# Substitutions in a minibinder against a Nif11 domain-containing protein

The target was a bacterial Nif11 domain-containing protein.

Target sequence: MDIKAKIEELVKKAQTDKNFAANFAANPIKAIKDAMGINLPDDQLNAIVAGVKTKLNLDKASGLLGSAAKKLF

Starting binder sequence: SNPTLREIRAKAEAAKSERARRMYEAHYDAYRDILENGIDVSSLTAIRRLKSIVKGYPKDKPGAEEALAAIDLYEEKLKEYEAILQ

Folding the sequences together gives this model.
Amino acid sequence: MDIKAKIEELVKKAQTDKNFAANFAANPIKAIKDAMGINLPDDQLNAIVAGVKTKLNLDKASGLLGSAAKKLF
Amino acid sequence: SNPTLREIRAKAEAAKSERARRMYEAHYDAYRDILENGIDVSSLTAIRRLKSIVKGYPKDKPGAEEALAAIDLYEEKLKEYEAILQ
């Protein structure tokens, strides 16, 4: 399974679909199962949850870095 | 024309060894790339290159400490993300 592609798809959904974002924040496993409509082993679901959370945090950190760098350059 | 680019070039011209000169020339090219193309955050190599540039500023330069903190945070998160993908 291409876990990276799935993570990136769900990150885009969380950034563009406010209902999914709220559902993911409240219950990430349920939100992913509902959005994907497929049954995955728990270890793959946990990896996808961790990946989505980390990528969302990375995107947030990217914005902070961009703002800080503009002050410097 | 950029004051920082002029300063980096002056350090390269004043360098007392070829190793030091090559370091300043690489710094000049990296800084010019940022000014022209924006910041590259696509890889750990790119982030570490950016950190090296910012570390070259005086510690009391406004914004330098904040930028280093932001770079360190981004590097930490990128490492975490890449580890998940492996």

All structures were computed rather than measured, as was every judgment of whether a substitution strengthened, weakened or preserved binding.

## The target's C-terminal end and the binder's fourth helix

The first variant changed Y to F at position 57 of the binder and was predicted to bind better. Either ring lay against target L72 from a binder loop, so removing the hydroxyl may have suited this nonpolar neighbor. Elsewhere, binder A70 and Y81 reached target L64 and G51, respectively, while binder Y74 left target L65. This variant became the working design, the basis for further substitutions and comparisons.

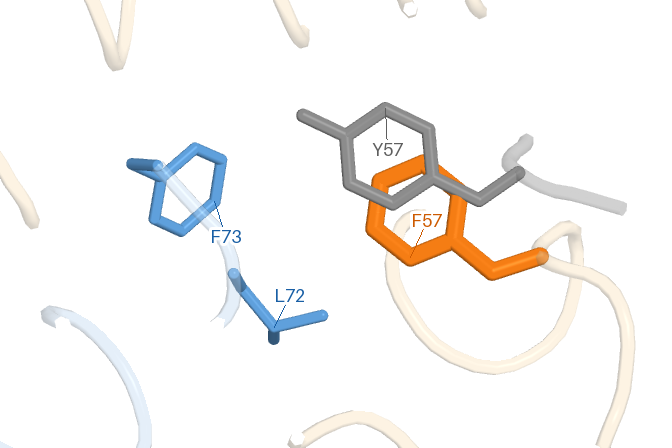
Y to F at position 57, with the old side chain gray, the new one orange and target L72 and F73 blue. In every panel, a dashed line is a polar contact in that particular model; the text follows the consensus of the predictions, so the two can differ.

Combining Y to S at position 31, K to R at position 61, Y to F at position 81 and L to F at position 85 was predicted to be tolerated, with no clear gain. Binder S31 lost the tyrosine's hydrogen bond to the backbone of target L72, but binder R61 supplied one. Likewise, target I7 lost its contact with binder position 81 and found F85. These exchanges may have balanced out, and the working design was kept.

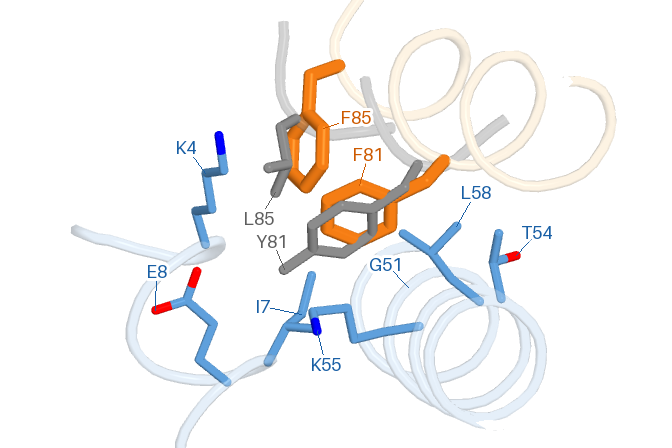
Y to F at position 81 and L to F at position 85, near target K4, I7, T54 and K55.

Four substitutions, Y to F at position 31, L to I at position 35, L to K at position 50 and K to D at position 77, gave a large predicted loss. The complex could not be modelled reliably. Binder L50 had rested on target L65, where a charged lysine would plausibly fit poorly, but its effect was not isolated.

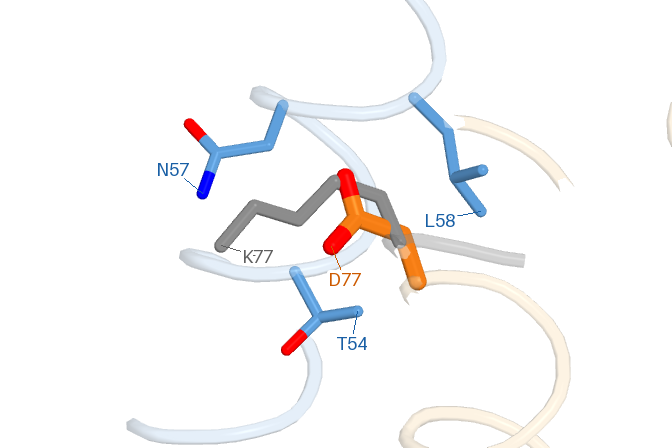
K to D at position 77, with target T54, N57 and L58.

A variant with Y to W at position 31, L to N at position 35, V to I at position 54 and Y to R at position 81 was predicted to bind far worse. Its placement on the target was uncertain. Binder L35 had touched target F73, and binder Y81 had covered a patch including target I7 and L58, so polar or charged replacements may have matched these surfaces badly.

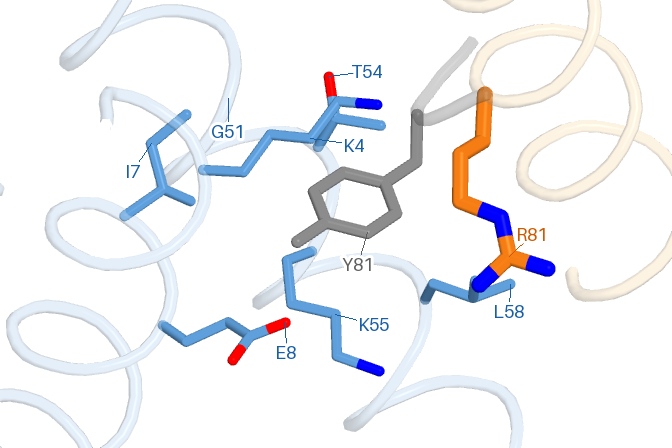
Y to R at position 81, with target I7, G51, T54, K55 and L58.

Changing I to F at position 84 was predicted to be advantageous. Near the end of the fourth helix, the isoleucine had covered target A50 and G51, and the phenylalanine extended to target I7 and A47 as well. Alanine and glycine leave room on a helix surface, which the larger ring probably filled. F84 joined the working design.

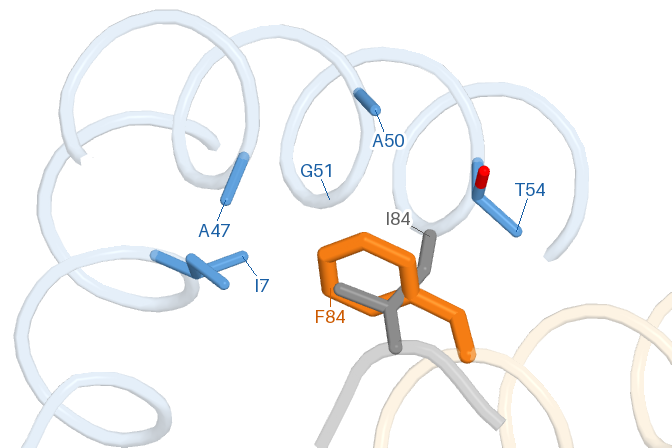
I to F at position 84, beside target I7, A47, A50 and G51.

On its own, K to R at position 61 was expected to hurt. This loop residue stayed against target L72 and added a hydrogen bond to its backbone. However, binder Y31 lost its own bond and packing there, and binder L35 left target F73. The new bond apparently came at the expense of existing interactions.

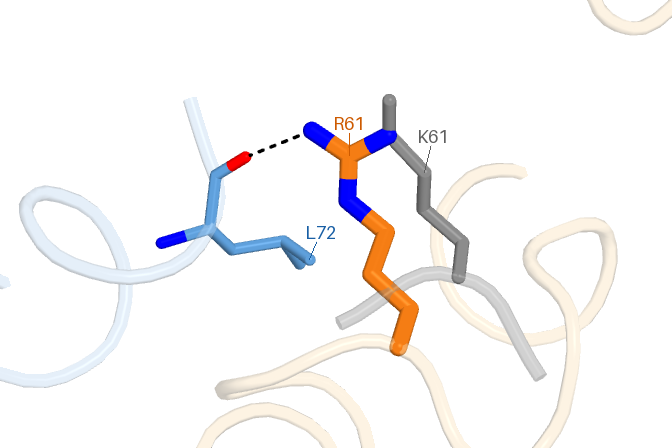
K to R at position 61, beside target L72.

Substituting K to Q at position 77 produced a poorer predicted binder. The lysine, on the fourth helix, had lain across target N57 and L58, whereas glutamine touched only the leucine. The shorter side chain may have covered too little surface in this setting.

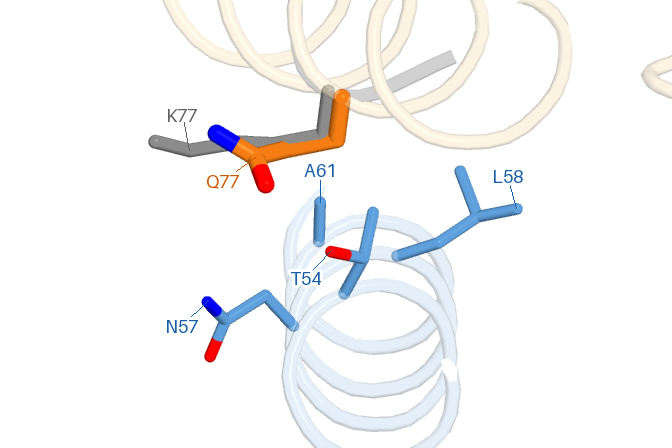
K to Q at position 77, with target T54, N57, L58 and A61.

## The binder's first two helices and their neighbors

Together, H to F at position 27, K to Q at position 77, E to K at position 80 and F to I at position 84 brought a predicted gain. Binder H27, on the second helix, had made no consistent contact, but F27 met the hydrophobic target residues L65, A69 and F73. Binder Q77 now touched target T54, N57 and L58 and hydrogen-bonded to the asparagine. Position 80 still only grazed target T54, and I84 gave up target I7.

The first helix also engaged, with binder I8 against target F73 and binder K11 bonded to its backbone, while binder Y31 left target L72 and F73. The new ring at position 27 was a plausible cause of the gain, though no variant tested it alone. All four substitutions were carried forward, including two that ran against earlier single-substitution results.

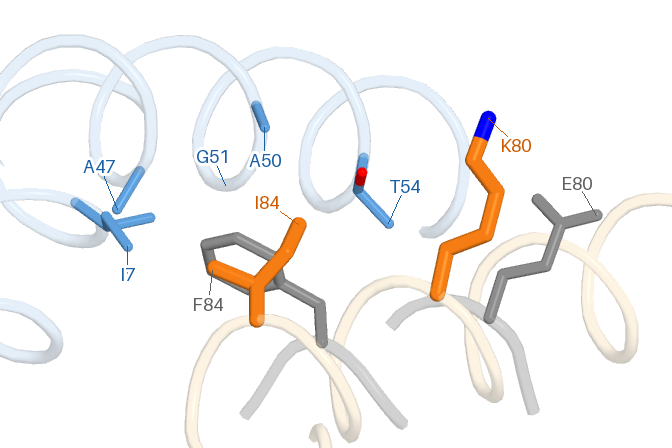
F to I at position 84 and E to K at position 80, near target A47, A50, G51 and T54.

The next variant joined T to V at position 4, I to V at position 34, I to A at position 39 and K to R at position 61, and it was predicted to bind better. Position 4 exchanged target G66 for A69 and K70, whose methyl group and aliphatic stem could suit valine. Binder V34 made no lasting contact, and A39 kept target K55 but not L58. Binder R61 again bonded to the backbone of target L72, this time with no bond from Y31 to displace. That may have eased its earlier cost, although the credit could not be divided. This became the working design.

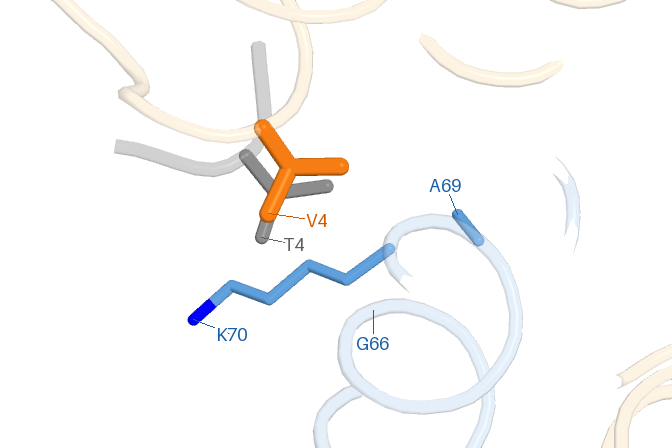
T to V at position 4, with target G66, A69 and K70.

Changing Y to L at position 24, F to L at position 27, I to R at position 71 and K to D at position 80 was predicted to be very damaging. The binder shifted on the target. Its L24 kept target F73, but L27 touched only target L65, and R71 lost the isoleucine's hold on that same leucine. A salt bridge from binder D80 to target K53 apparently could not make up for the disturbed hydrophobic packing.

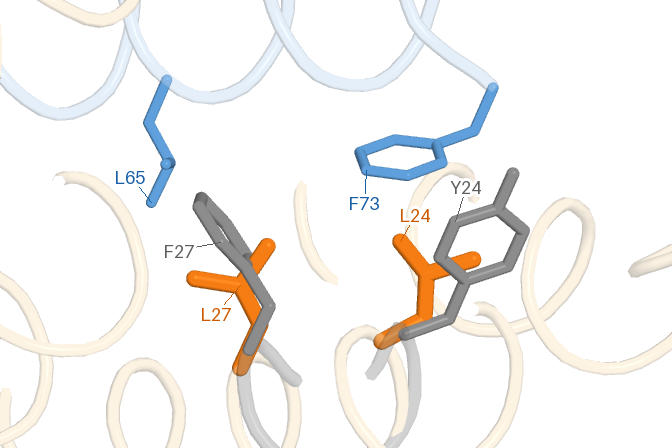
F to L at position 27 and Y to L at position 24, near target L65 and F73, with the old binder superimposed on the new pose.

A far poorer predicted binder was not the only change in the model when several large side chains were replaced: in that variant, binder V4 also left target K70, and binder I8 left target F73.

The set of F to V at position 27, F to V at position 57, Y to T at position 74 and L to E at position 78 was expected to hurt greatly. No dependable bound structure emerged. Both phenylalanines had touched target L72 and F73, and binder Y74 and L78 had met target L58. Removing three rings and placing a charge beside a leucine probably weakened both patches.

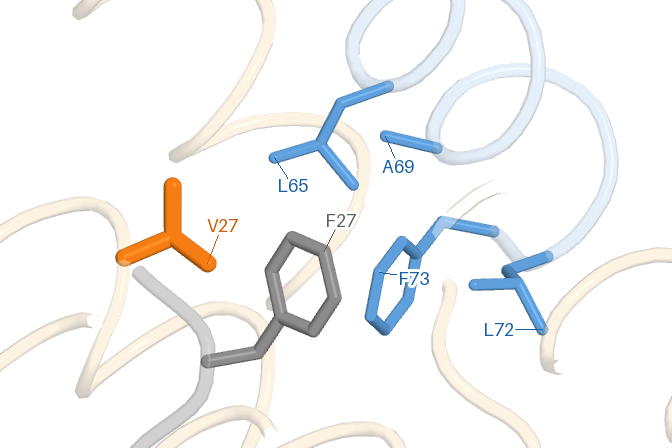
F to V at position 27, superimposed on the earlier design's pose, with target L65, A69, L72 and F73.

## The ends of the fourth helix

The single substitution L to A at position 85 caused a large predicted loss. Both residues touched target K4, so the contacts did not explain the result. Leucine may have covered more of the lysine's aliphatic stem.

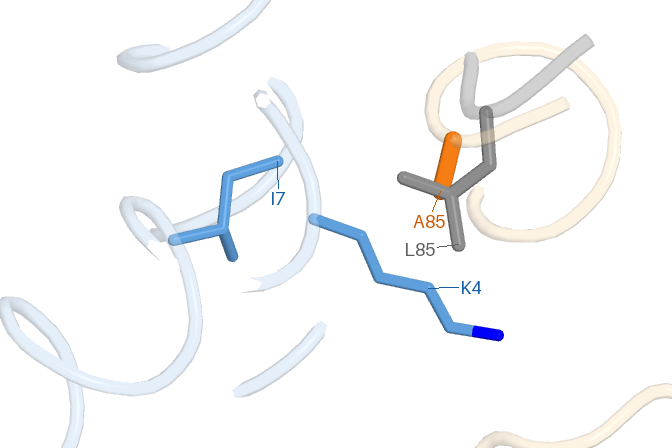
L to A at position 85, beside target K4 and I7.

At the other end of the helix, A to L at position 64 was predicted to bind worse. Like alanine, leucine only brushed target L72, and binder F27 lost its contact with that residue. The added bulk may have disturbed neighboring packing while contributing little itself.

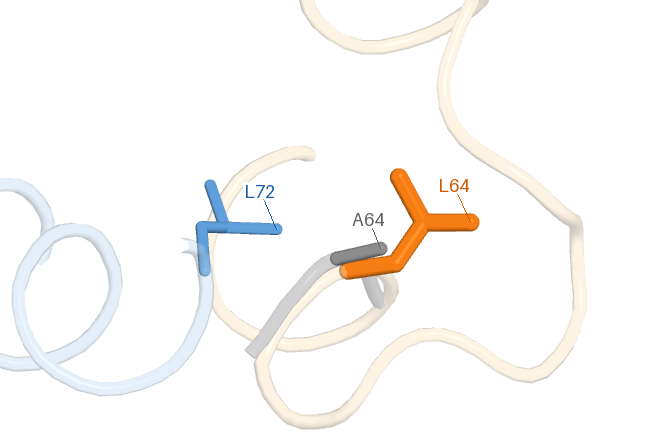
A to L at position 64, near target L72.

A variant carrying G to S at position 63, I to L at position 71, L to A at position 78 and I to V at position 84 was a much poorer predicted binder. Binder S63 gained a hydrogen bond to the backbone of target K71, but binder R61 and E66 lost packing on target L72 and K71, respectively. Positions 71 and 84 of the binder kept their partners, while A78 scarcely reached target L58. The lost packing seemed to outweigh the added bond.

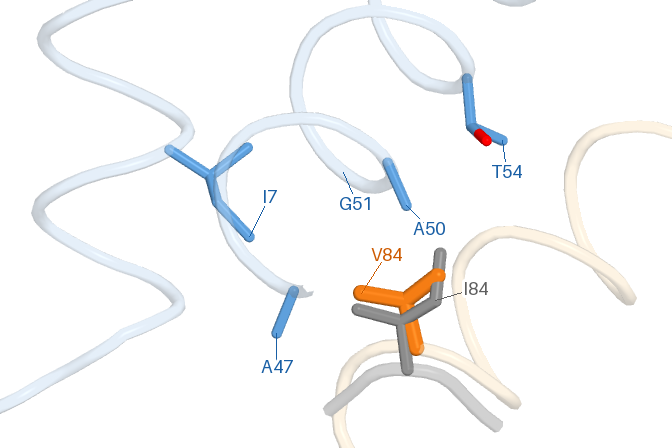
I to V at position 84, with target A47, A50 and G51.

## Along the target from T54 to F73

Changing Y to H at position 31 was predicted to be damaging. Either ring rested on target L65, leaving no clear explanation in the contacts. The smaller, more polar histidine may have been a less suitable partner for leucine.

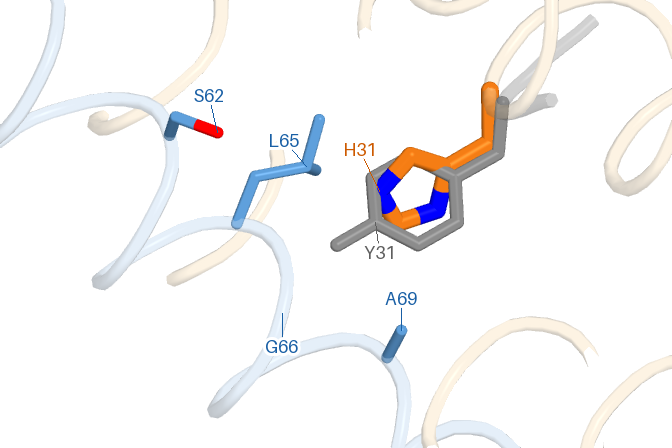
Y to H at position 31, with target S62, L65, G66 and A69.

Combining Y to F at position 24, F to L at position 27, I to A at position 47 and E to I at position 66 led to a large predicted loss. Binder F24 and L27 both touched target F73, but the leucine missed target A69 and L72. Binder A47 lost a marginal contact with target L65, and I66 kept target A68 while forfeiting the salt bridge to target K71. Reduced coverage and the missing charge pair could both have contributed.

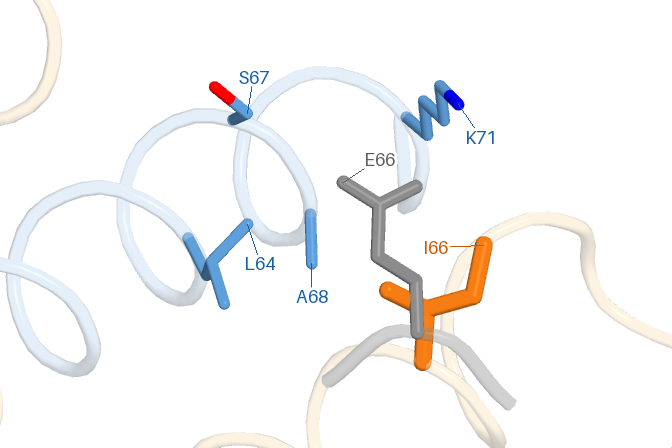
E to I at position 66, near target A68 and K71.

With I to M at position 8, F to P at position 27, Y to T at position 31 and Q to S at position 77, the design was predicted to bind far worse. The first three positions, which together had covered target L65, A69, L72 and F73, no longer held any stable contact. Binder S77 still touched target N57 and L58 but made no hydrogen bond. Proline, which lacks a backbone amide hydrogen, may also have distorted the second helix.

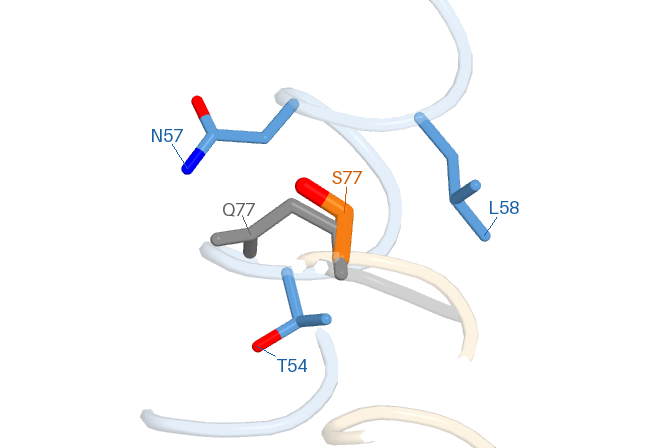
Q to S at position 77, with target T54, N57 and L58.

The substitutions K to R at position 11, F to M at position 27, A to F at position 67 and L to I at position 78 were together expected to hurt. Binder R11 preserved the backbone bond to target F73, and F67 spread over target L65, A68, A69 and L72, a surface the alanine had hardly reached. Yet binder M27 retained only target F73, while I78 and Y81 loosened from target L58. Filling one site apparently did not repay the losses at others.

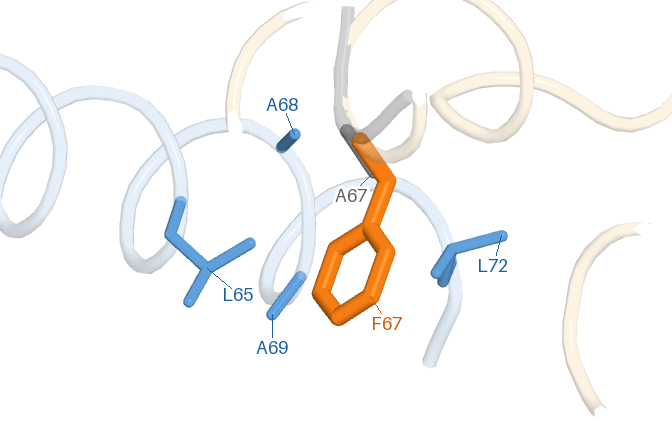
A to F at position 67, with target L65, A68, A69 and L72.

Substituting L to T at position 35 gave a predicted loss. The leucine had no persistent target contact in the working design, and threonine only skimmed target S62. Binder Y31 gained target G66, while binder L78 left target L58. The effect may have been indirect, since threonine is more polar and less favorable in a helix.

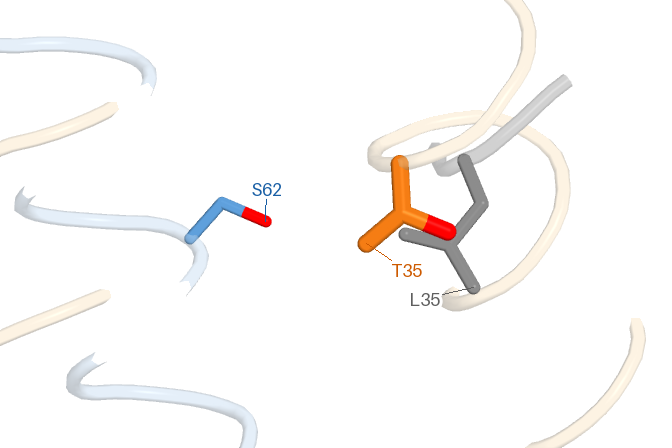
L to T at position 35, near target S62.

## The interface as a whole

The best design was the ninth variant, which was predicted to bind far better than the start and had a confidently modelled interface. It differed from the starting binder by V4, F27, V34, A39, F57, R61, Q77 and K80.

Final binder sequence: SNPVLREIRAKAEAAKSERARRMYEAFYDAYRDVLENGADVSSLTAIRRLKSIVKGFPKDRPGAEEALAAIDLYEEQLKKYEAILQ

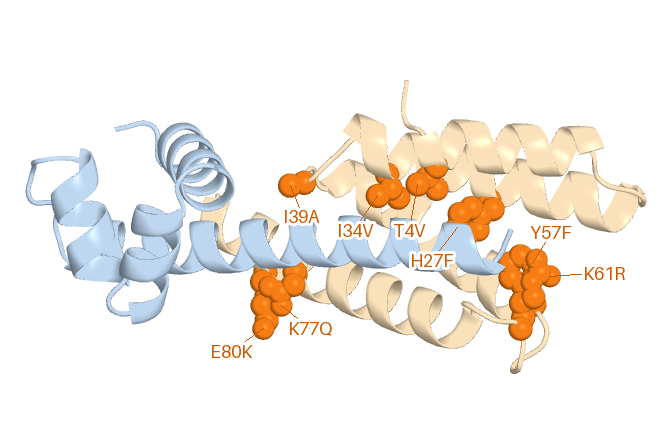
The final complex, with the target pale blue, the binder pale orange and side chains that differ from the start as orange spheres.

The predictions favored broad hydrophobic coverage of the target's C-terminal end. Binder Y24, F27 and F57 placed rings around target L72 and F73, joined nearby by V4 and I8, while binder Y31, A70 and I71 covered target L65. Polar contacts bordered this patch: binder K11 and R61 bonded to the target backbone, and binder E66 paired with target K71.

Along the fourth helix, the favored design set Y74, L78 and Y81 against target L58, with binder Q77 bonded to target N57. It kept a sizeable nonpolar residue at position 84 over target A50 and G51, and leucine was strongly preferred to alanine at position 85. Q77 and R61 depended on their setting, since each was a predicted loss when introduced alone.

The predictions generally disfavored variants that gave up F27, shortened hydrophobic side chains at the main patches or placed charges against the target's leucines, although most of that evidence came from combined substitutions. Single substitutions also argued against leucine at position 64, histidine at position 31 and threonine at position 35. An added hydrogen bond or salt bridge was not enough to improve predicted binding when the surrounding packing was lost.